# Side-chain swaps in a nanobody against a Diversisporales BTB domain-containing protein

A largely helical surface of aromatic rings and methionines, interspersed with charged residues, asks a binder to bury nonpolar groups without stranding charges away from water. Such a site, on a BTB domain-containing protein from Diversisporales, was the target of this nanobody (VHH). Nothing was measured at the bench: all structures and effects on binding were computed.

Target sequence: MSSRNNRYFSDSDDSLSDSSESNNSFDRAFTYFNSIPSTYAIRTLHDMGDQYYQDRRTAYAELQIEGLYDNSGKLQSFYVHREYLVSQSEYFNKIFNDVGSENSLIKISIPSPDTFEPLLEYLYTGNGDKWYDSLSVDNYTGAYENIVFFGLGKDVMNIWMDFYNSTVDSVNSNA

Starting nanobody: EVQLVESGGGLVQAGGSLRLSCVASGITYYLLYMAWYRQPPGNERDWVATIRFFSTDYADSVKGRFTVSRDNAKNTLYLQMNSLEPEDTATYYCWDRFDDIWGQGTLVTVSS

Structure prediction before any mutation:
Amino acid sequence: MSSRNNRYFSDSDDSLSDSSESNNSFDRAFTYFNSIPSTYAIRTLHDMGDQYYQDRRTAYAELQIEGLYDNSGKLQSFYVHREYLVSQSEYFNKIFNDVGSENSLIKISIPSPDTFEPLLEYLYTGNGDKWYDSLSVDNYTGAYENIVFFGLGKDVMNIWMDFYNSTVDSVNSNA
Amino acid sequence: EVQLVESGGGLVQAGGSLRLSCVASGITYYLLYMAWYRQPPGNERDWVATIRFFSTDYADSVKGRFTVSRDNAKNTLYLQMNSLEPEDTATYYCWDRFDDIWGQGTLVTVSS
Repeated sequence: MSSRNNRYFSDSDDSLSDSSESNNSFDRAFTYFNSIPSTYAIRTLHDMGDQYYQDRRTAYAELQIEGLYDNSGKLQSFYVHREYLVSQSEYFNKIFNDVGSENSLIKISIPSPDTFEPLLEYLYTGNGDKWYDSLSVDNYTGAYENIVFFGLGKDVMNIWMDFYNSTVDSVNSNA
Repeated sequence: EVQLVESGGGLVQAGGSLRLSCVASGITYYLLYMAWYRQPPGNERDWVATIRFFSTDYADSVKGRFTVSRDNAKNTLYLQMNSLEPEDTATYYCWDRFDDIWGQGTLVTVSS
């Protein structure tokens, strides 16, 4: 990490606009993934995800979520990789393409801060069972809103729907 | 495989009403995030309304006149169109975000 830029994004998807090069092995992998079918690229990313998840040394940016605080009362930091976010999220595709700089500090507001961390880990590891287990009758609506907000794919929504059908709707659909 | 088929279009006089249907065939519960779009003759496709699992949203030009709804038992999305105007003349399409598929469209013509 050579430098940090403070950029701030509001609840709206507006202009915050908006916003160097790295030679690490992760950046080279990102270039390769953009040239191949997205399903293969995402699976390859997930196979490596445990290695990179929250690894500050390789992270492209530091992400903070309004409303999500660490034990000291400061905004919790997530160390994130462009390739994991841009490839799986329309929202992050837009903001990281608009910002265009490494080592940024990015602050965002999202519909459900409480359900963010398990969802972020899923984007790295592809562990659907672990993410499914993070859902509850108290948080599933917020989790849905985050899926929509981030513009995530069918794989994430299908897991959410499995939870809804098995835990929420199974009580109400006595067919 | 999921398929979307719109129906209910036709010729109607200004001030009239129509109800469009979009029937989804395939695995149930694909009505999680869907939208209606319309394409006026010779123009680009415009967003009309979105239905999410917990909310709906409308283009300003149709707000108060159009209502989107769904019937999960029938795998059907509806667009109720009231107080139709000649400017509503278009081919109407339904779209499923998560399967990224479109229906074939149904033509609505509003005569003055």

Numbering runs sequentially along each chain and follows no antibody scheme. Each variant was built on and compared with the current lead, initially the starting nanobody. All swaps were in the nanobody's binding loops, CDR1 to CDR3.

## 1. Positions 53, 97 and 99

The first variant swapped phenylalanine 53 to proline, arginine 97 to lysine and aspartate 99 to glutamate. In CDR2, Phe53 had touched target Tyr144, Trp160 and Tyr164, its backbone hydrogen-bonding to Tyr144. In CDR3, Arg97 and Asp99 had formed salt bridges with target Glu90 and Lys154, respectively.

The predicted loss was large, and no reliable pose emerged. Proline removes the aromatic ring and constrains the backbone, making it a plausible but unisolated cause.

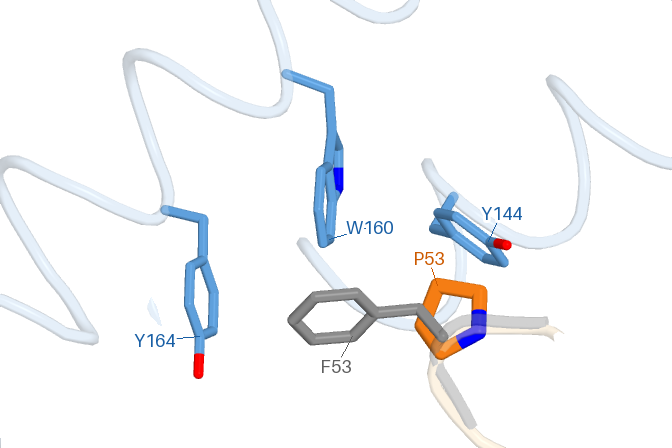
Phenylalanine 53 to proline, overlaid on the earlier pose, with the old side chain gray, the new one orange and target Tyr144, Trp160 and Tyr164 blue. Here and below, any dashes link polar atoms that lie close in one sampled model; a bond that most other predictions lack is treated as absent in the text.

## 2. Positions 32 and 53

Leucine 32 to arginine accompanied phenylalanine 53 to tyrosine. Leu32, in CDR1, had rested against target Met157 and Met161 and made a backbone hydrogen bond to Tyr144, while Phe53 faced the target's aromatic cluster.

This variant scored far below the start and could not be placed confidently. Burying either a charge or a hydroxyl among nonpolar groups may have been costly.

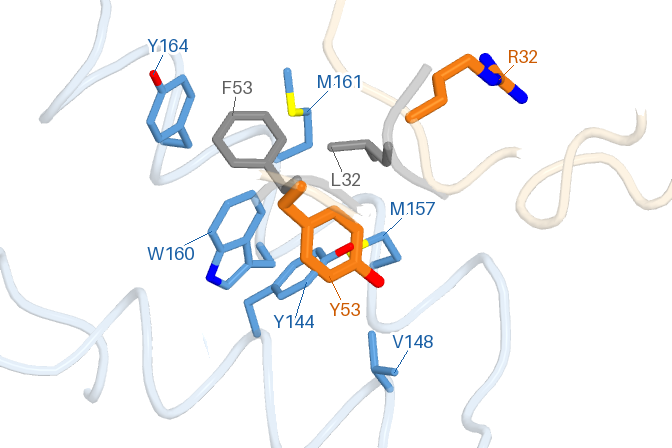
Leucine 32 to arginine and phenylalanine 53 to tyrosine, overlaid on the earlier pose near target Tyr144, Met157 and Trp160.

## 3. Positions 52, 54 and 98

The swaps were arginine 52 to asparagine, phenylalanine 54 to leucine and phenylalanine 98 to glycine. In CDR2, Arg52 had touched target Tyr144 and Val148, and Phe54 target Thr141, Tyr144 and Trp160. In CDR3, Phe98 had covered target Gly153, Lys154 and Met157.

Predicted affinity was far lower. The pose was uncertain, perhaps because too much nonpolar surface had gone.

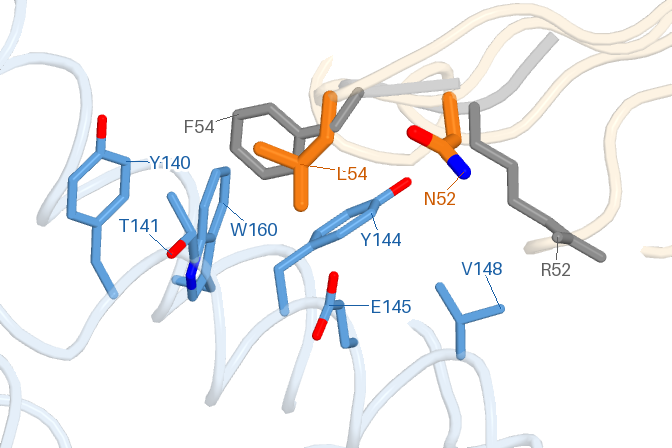
Arginine 52 to asparagine and phenylalanine 54 to leucine, near target Tyr144, Val148 and Trp160.

## 4. Positions 32 and 98

Leucine 32 to valine and phenylalanine 98 to tyrosine altered residues that had both touched target Met157.

The pair gave a predicted gain and became the current lead. Val32 and Tyr98 kept their predecessors' contacts, so the contacts did not explain the improvement.

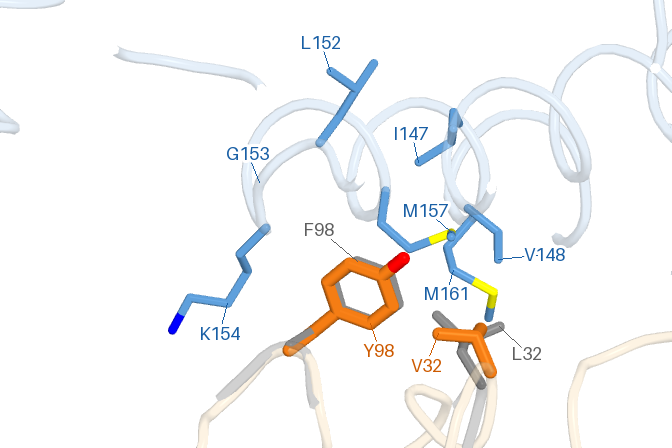
Leucine 32 to valine and phenylalanine 98 to tyrosine, near target Lys154, Met157 and Met161.

## 5. Position 55

Serine 55 to glutamate changed a CDR2 residue that had no stable contact with the target.

The variant was inferior by the score. Its new carboxylate lay near target Glu145, suggesting repulsion between like charges in this pose.

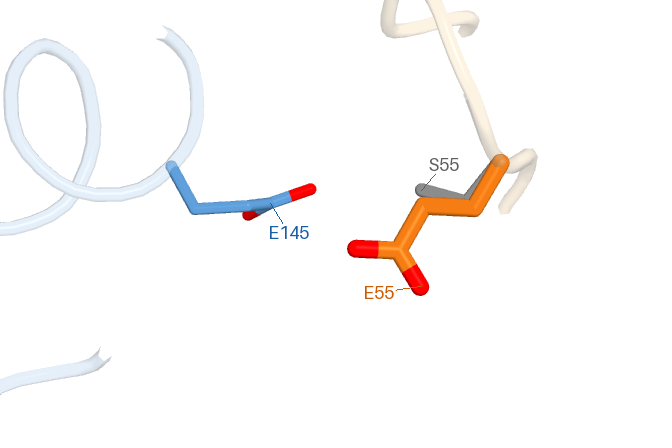
Serine 55 to glutamate near target Glu145, with the old binder overlaid on the new pose.

## 6. Positions 32 and 97

Valine 32 to phenylalanine was combined with arginine 97 to lysine. The valine had touched target Met157 and Met161, and the arginine had paired with target Glu90.

By the model, binding became far less likely, with no dependable pose. The ring may have crowded the methionines, although the lysine, also present in variant 1, could have contributed.

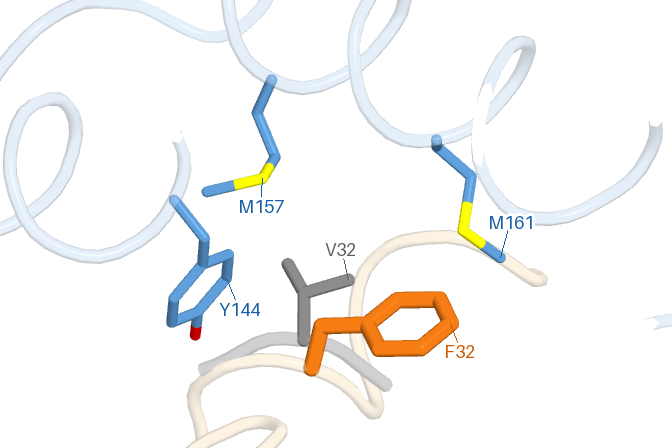
Valine 32 to phenylalanine, near target Tyr144, Met157 and Met161.

## 7. Positions 30 and 53

This variant swapped tyrosine 30 to threonine and phenylalanine 53 to leucine. Tyr30, in CDR1, had leaned on target Met161, and Phe53 on the aromatic cluster.

Predicted affinity was lower. In a shifted pose, Thr30 hydrogen-bonded to target Asn172 and Val32 settled against target Tyr144. However, Leu53 missed target Tyr164, and the nanobody's Phe54 lost target Tyr140 and Trp160. The lost aromatic packing probably outweighed the additions.

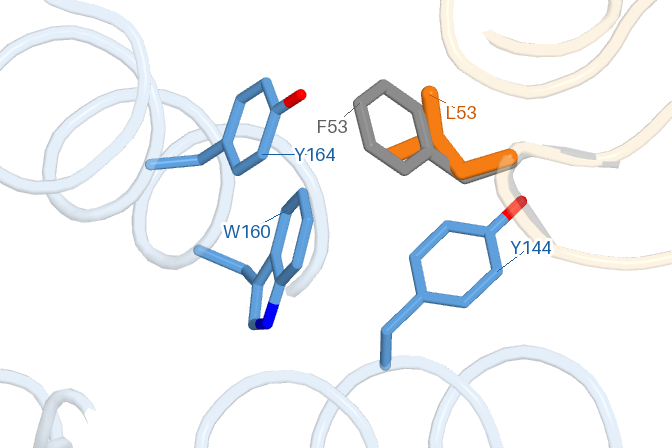
Phenylalanine 53 to leucine near target Tyr144, Trp160 and Tyr164, with the old binder overlaid on the new pose.

## 8. Positions 33 and 53

Tyrosine 33 to valine came with phenylalanine 53 to methionine. Tyr33, in CDR1, had covered target Val148, and Phe53 the aromatic cluster.

The variant scored below the current lead. Met53 kept the aromatic partners and added target Met161, but Val33 only grazed target Tyr144. The nanobody's Val32 lost its backbone hydrogen bond, and its Phe54 lost target Tyr140 and Thr141, suggesting a looser fit overall.

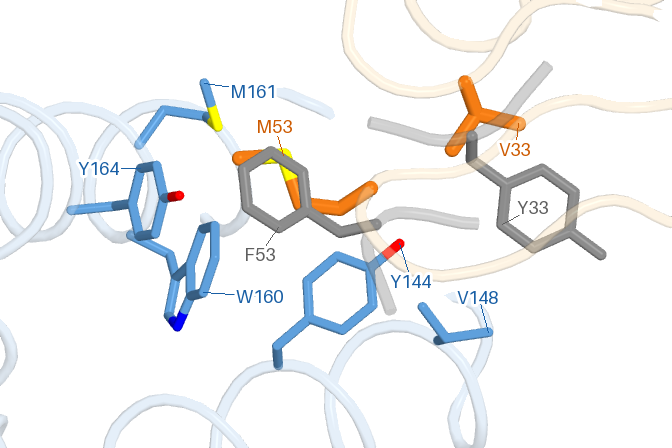
Tyrosine 33 to valine and phenylalanine 53 to methionine, near target Tyr144, Val148 and Trp160.

## 9. Position 57

Aspartate 57 to glutamate lengthened a CDR2 side chain with no persistent target contact.

Predicted affinity was essentially unchanged, and the current lead stayed. Glu57 kept the charge and likewise found no partner, which probably explains the indifference.

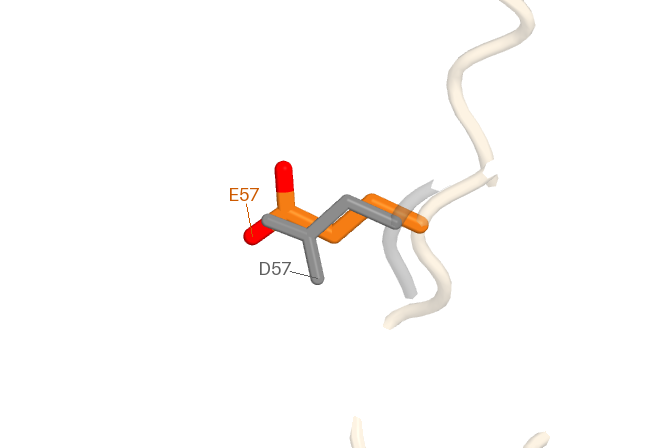
Aspartate 57 to glutamate, with no target residue near enough to draw.

## 10. Position 53

Phenylalanine 53 to isoleucine replaced only the ring that had met target Tyr144, Trp160 and Tyr164.

A large predicted loss followed. Ile53 retained the backbone hydrogen bond and touched target Tyr144 and Trp160, but not Tyr164. A short, branched side chain apparently fitted this cluster less well than a flat ring.

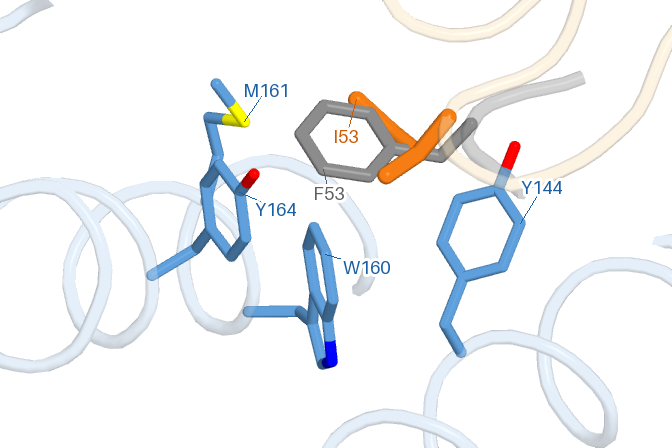
Phenylalanine 53 to isoleucine, near target Tyr144, Trp160 and Tyr164.

## 11. Positions 98 and 99

The swaps were tyrosine 98 to aspartate and aspartate 99 to tryptophan. The tyrosine had covered target Gly153, Lys154 and Met157, and Asp99 had paired with that lysine.

The variant was far inferior by the score and lacked a credible pose. Removing both the ring's packing and the salt bridge probably unseated CDR3.

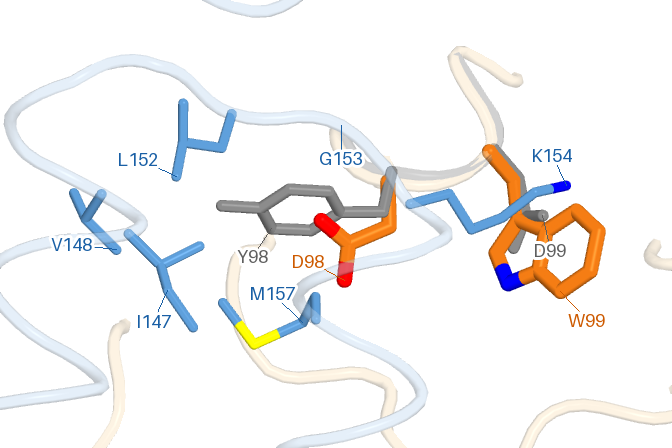
Tyrosine 98 to aspartate and aspartate 99 to tryptophan, overlaid on the earlier pose near target Gly153, Lys154 and Met157.

## 12. Position 54

Phenylalanine 54 to tyrosine added a hydroxyl to a ring nestled among target Tyr140, Thr141, Tyr144 and Trp160.

Predicted affinity fell steeply, and the pose became uncertain. This niche may have offered the hydroxyl neither room nor a hydrogen-bonding partner.

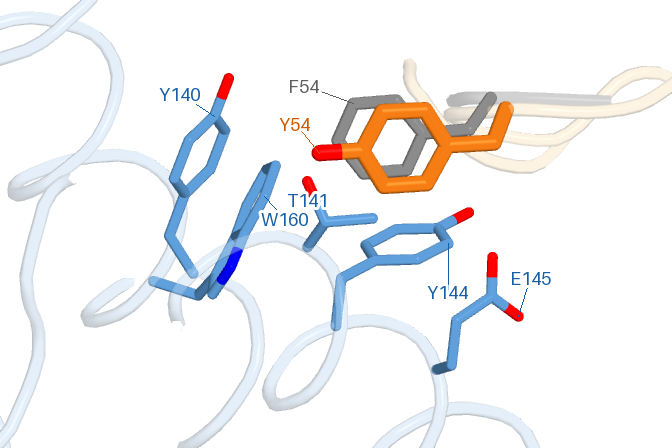
Phenylalanine 54 to tyrosine, overlaid on the earlier pose near target Tyr140, Thr141, Tyr144 and Trp160.

## 13. Positions 52, 57 and 99

Arginine 52 to glycine joined aspartate 57 to glutamate and aspartate 99 to glutamate. Arg52 had touched target Tyr144 and Val148, Asp57 had no lasting partner, and Asp99 had paired with target Lys154.

This variant scored above the current lead and replaced it. Gly52 only brushed target Tyr144, Glu57 remained free, and Glu99 kept the salt bridge. Since Glu57 alone had been neutral, shedding the bulky arginine or lengthening residue 99 was the likelier cause.

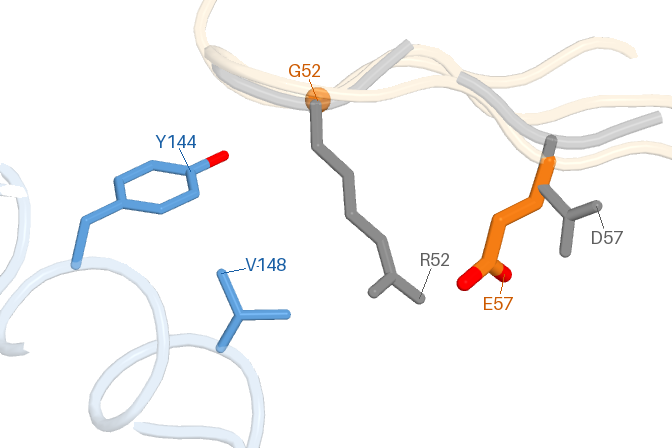
Arginine 52 to glycine and aspartate 57 to glutamate, with target Tyr144 and Val148.

## 14. Position 55

Serine 55 to glutamate recurred on the new lead, where the serine still had no stable target contact.

This time it brought a predicted gain and was carried forward. The pose shifted, and Glu55 lay against target Tyr144 and hydrogen-bonded to it. Meanwhile, the nanobody's Tyr29 left target Met161, and its Val32 lost the backbone bond to target Tyr144. Removal of Arg52 may have opened this position to glutamate, though that swap was never isolated.

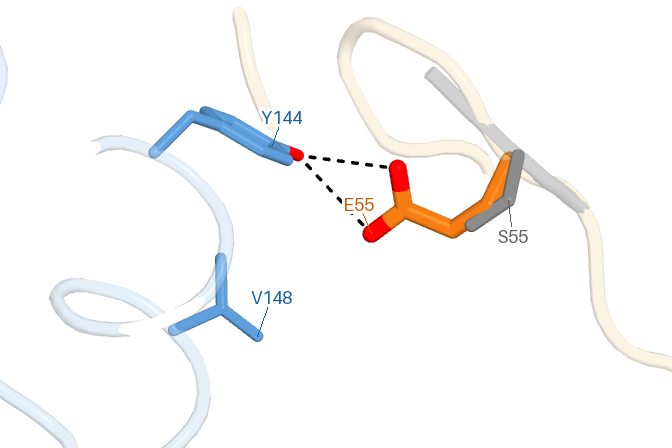
Serine 55 to glutamate near target Tyr144 and Val148, with the old binder overlaid on the new pose.

## 15. Positions 30, 54 and 55

This variant swapped tyrosine 30 to leucine, phenylalanine 54 to tryptophan and glutamate 55 to leucine. On the target, these had respectively engaged Met161, the niche beside Tyr140, and Tyr144.

It scored far below the current lead. The pose moved, and although Leu30 still touched target Met161, neither Trp54 nor Leu55 held a steady contact. An oversized ring and the missing hydrogen bond were both plausible causes.

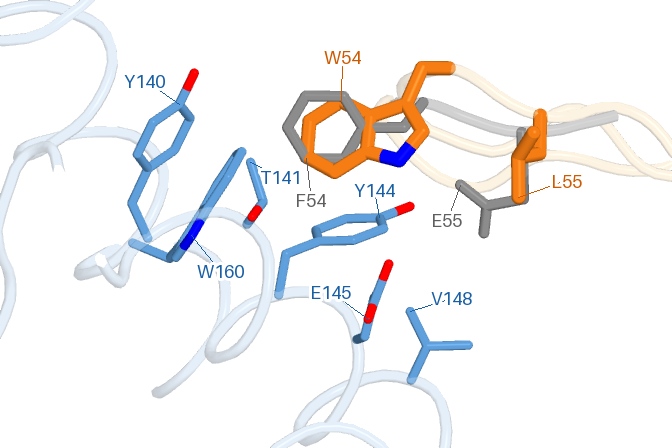
Phenylalanine 54 to tryptophan and glutamate 55 to leucine, with target Tyr140, Tyr144 and Trp160.

## 16. Positions 32, 55 and 98

Valine 32 to leucine, glutamate 55 to serine and tyrosine 98 to phenylalanine restored starting residues. Val32 had touched the target's methionines, Glu55 its Tyr144, and Tyr98 its Lys154 patch.

The predicted loss was large. In a shifted pose, Ser55 was disengaged, although Leu32 regained the backbone bond, Phe98 added target Ile147 and the nanobody's Arg97 hydrogen-bonded to the backbone of target Gly151. These additions apparently could not offset undoing variants 4 and 14.

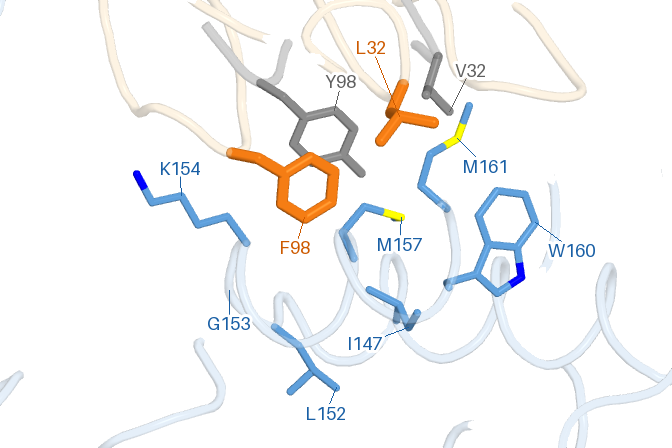
Valine 32 to leucine and tyrosine 98 to phenylalanine, near target Ile147, Lys154, Met157 and Met161.

## 17. Positions 29 and 55

Tyrosine 29 to leucine was paired with glutamate 55 to phenylalanine. Tyr29, in CDR1, had skimmed target Asn158, and Glu55 had hydrogen-bonded to target Tyr144.

The variant was less likely to bind, by the model. The pose shifted, Leu29 met target Asn158, Phe55 covered target Tyr144 and Val148, and the nanobody's Val32 recovered its backbone bond. Extra packing may not have compensated for losing the glutamate's hydrogen bond.

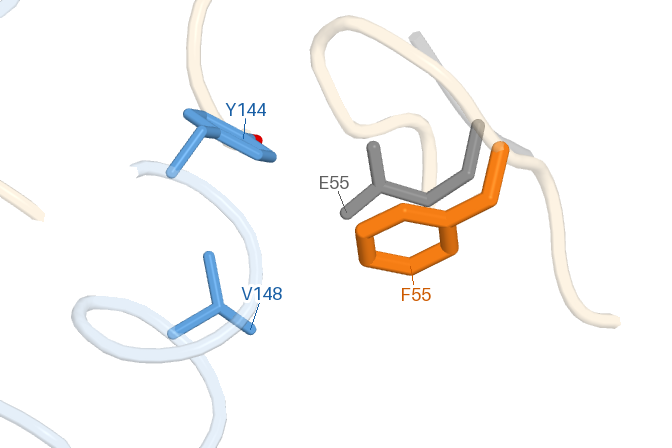
Glutamate 55 to phenylalanine, near target Tyr144 and Val148.

## 18. Position 29

Tyrosine 29 to arginine put a charge where the ring had lightly touched target Asn158.

The variant scored about level with the current lead and was not kept. With a pose shift, Arg29 lay against target Asn158 and formed a salt bridge with target Asp162. The nanobody's Tyr30 and Arg97 gained hydrogen bonds to target Asn165 and Gly151, respectively. These polar contacts may only have repaid the cost of displacing water.

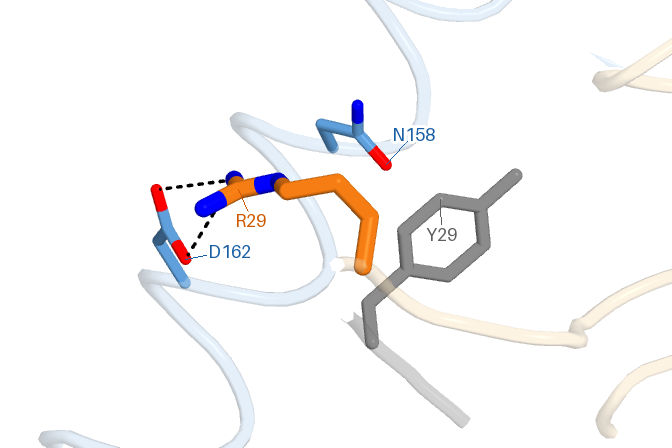
Tyrosine 29 to arginine near target Asn158 and Asp162, with the old binder overlaid on the new pose.

## The resulting design

Variant 14 was the best overall, scoring far above the start with a confidently predicted interface. It carried the new residues Val32, Gly52, Glu55, Glu57, Tyr98 and Glu99.

Final nanobody: EVQLVESGGGLVQAGGSLRLSCVASGITYYLVYMAWYRQPPGNERDWVATIGFFETEYADSVKGRFTVSRDNAKNTLYLQMNSLEPEDTATYYCWDRYEDIWGQGTLVTVSS

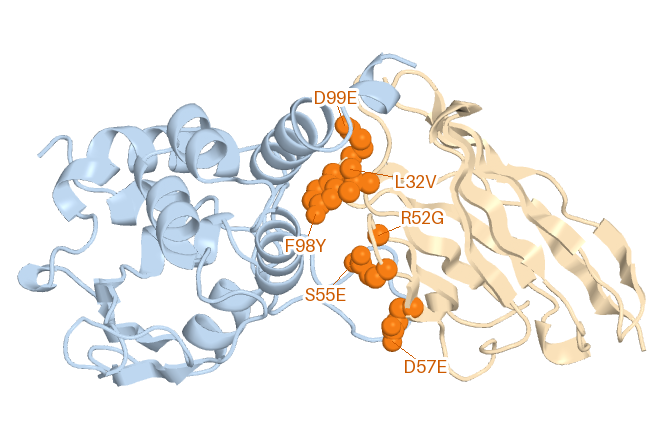
The final complex, with the target pale blue, the binder pale orange and side chains that differ from the start as orange spheres.

The predictions favored a binder with plain phenyl rings at positions 53 and 54, set against target Tyr140, Tyr144, Trp160 and Tyr164. Around them, the binder's Tyr30, compact Val32 and Tyr33 covered target Met161, Met157 and Val148, while its Tyr98 and an acid at 99 engaged target Lys154. Glutamate at 55 was favored only in the background containing Gly52, where it hydrogen-bonded to target Tyr144.

The predictions disfavored isoleucine at 53, a ring hydroxyl at 54 and an acid left beside target Glu145. Combined swaps argued more tentatively against other replacements of either phenylalanine, bulk or charge at 32, and loss of the ring at 98. Additional contacts alone did not ensure higher predicted affinity.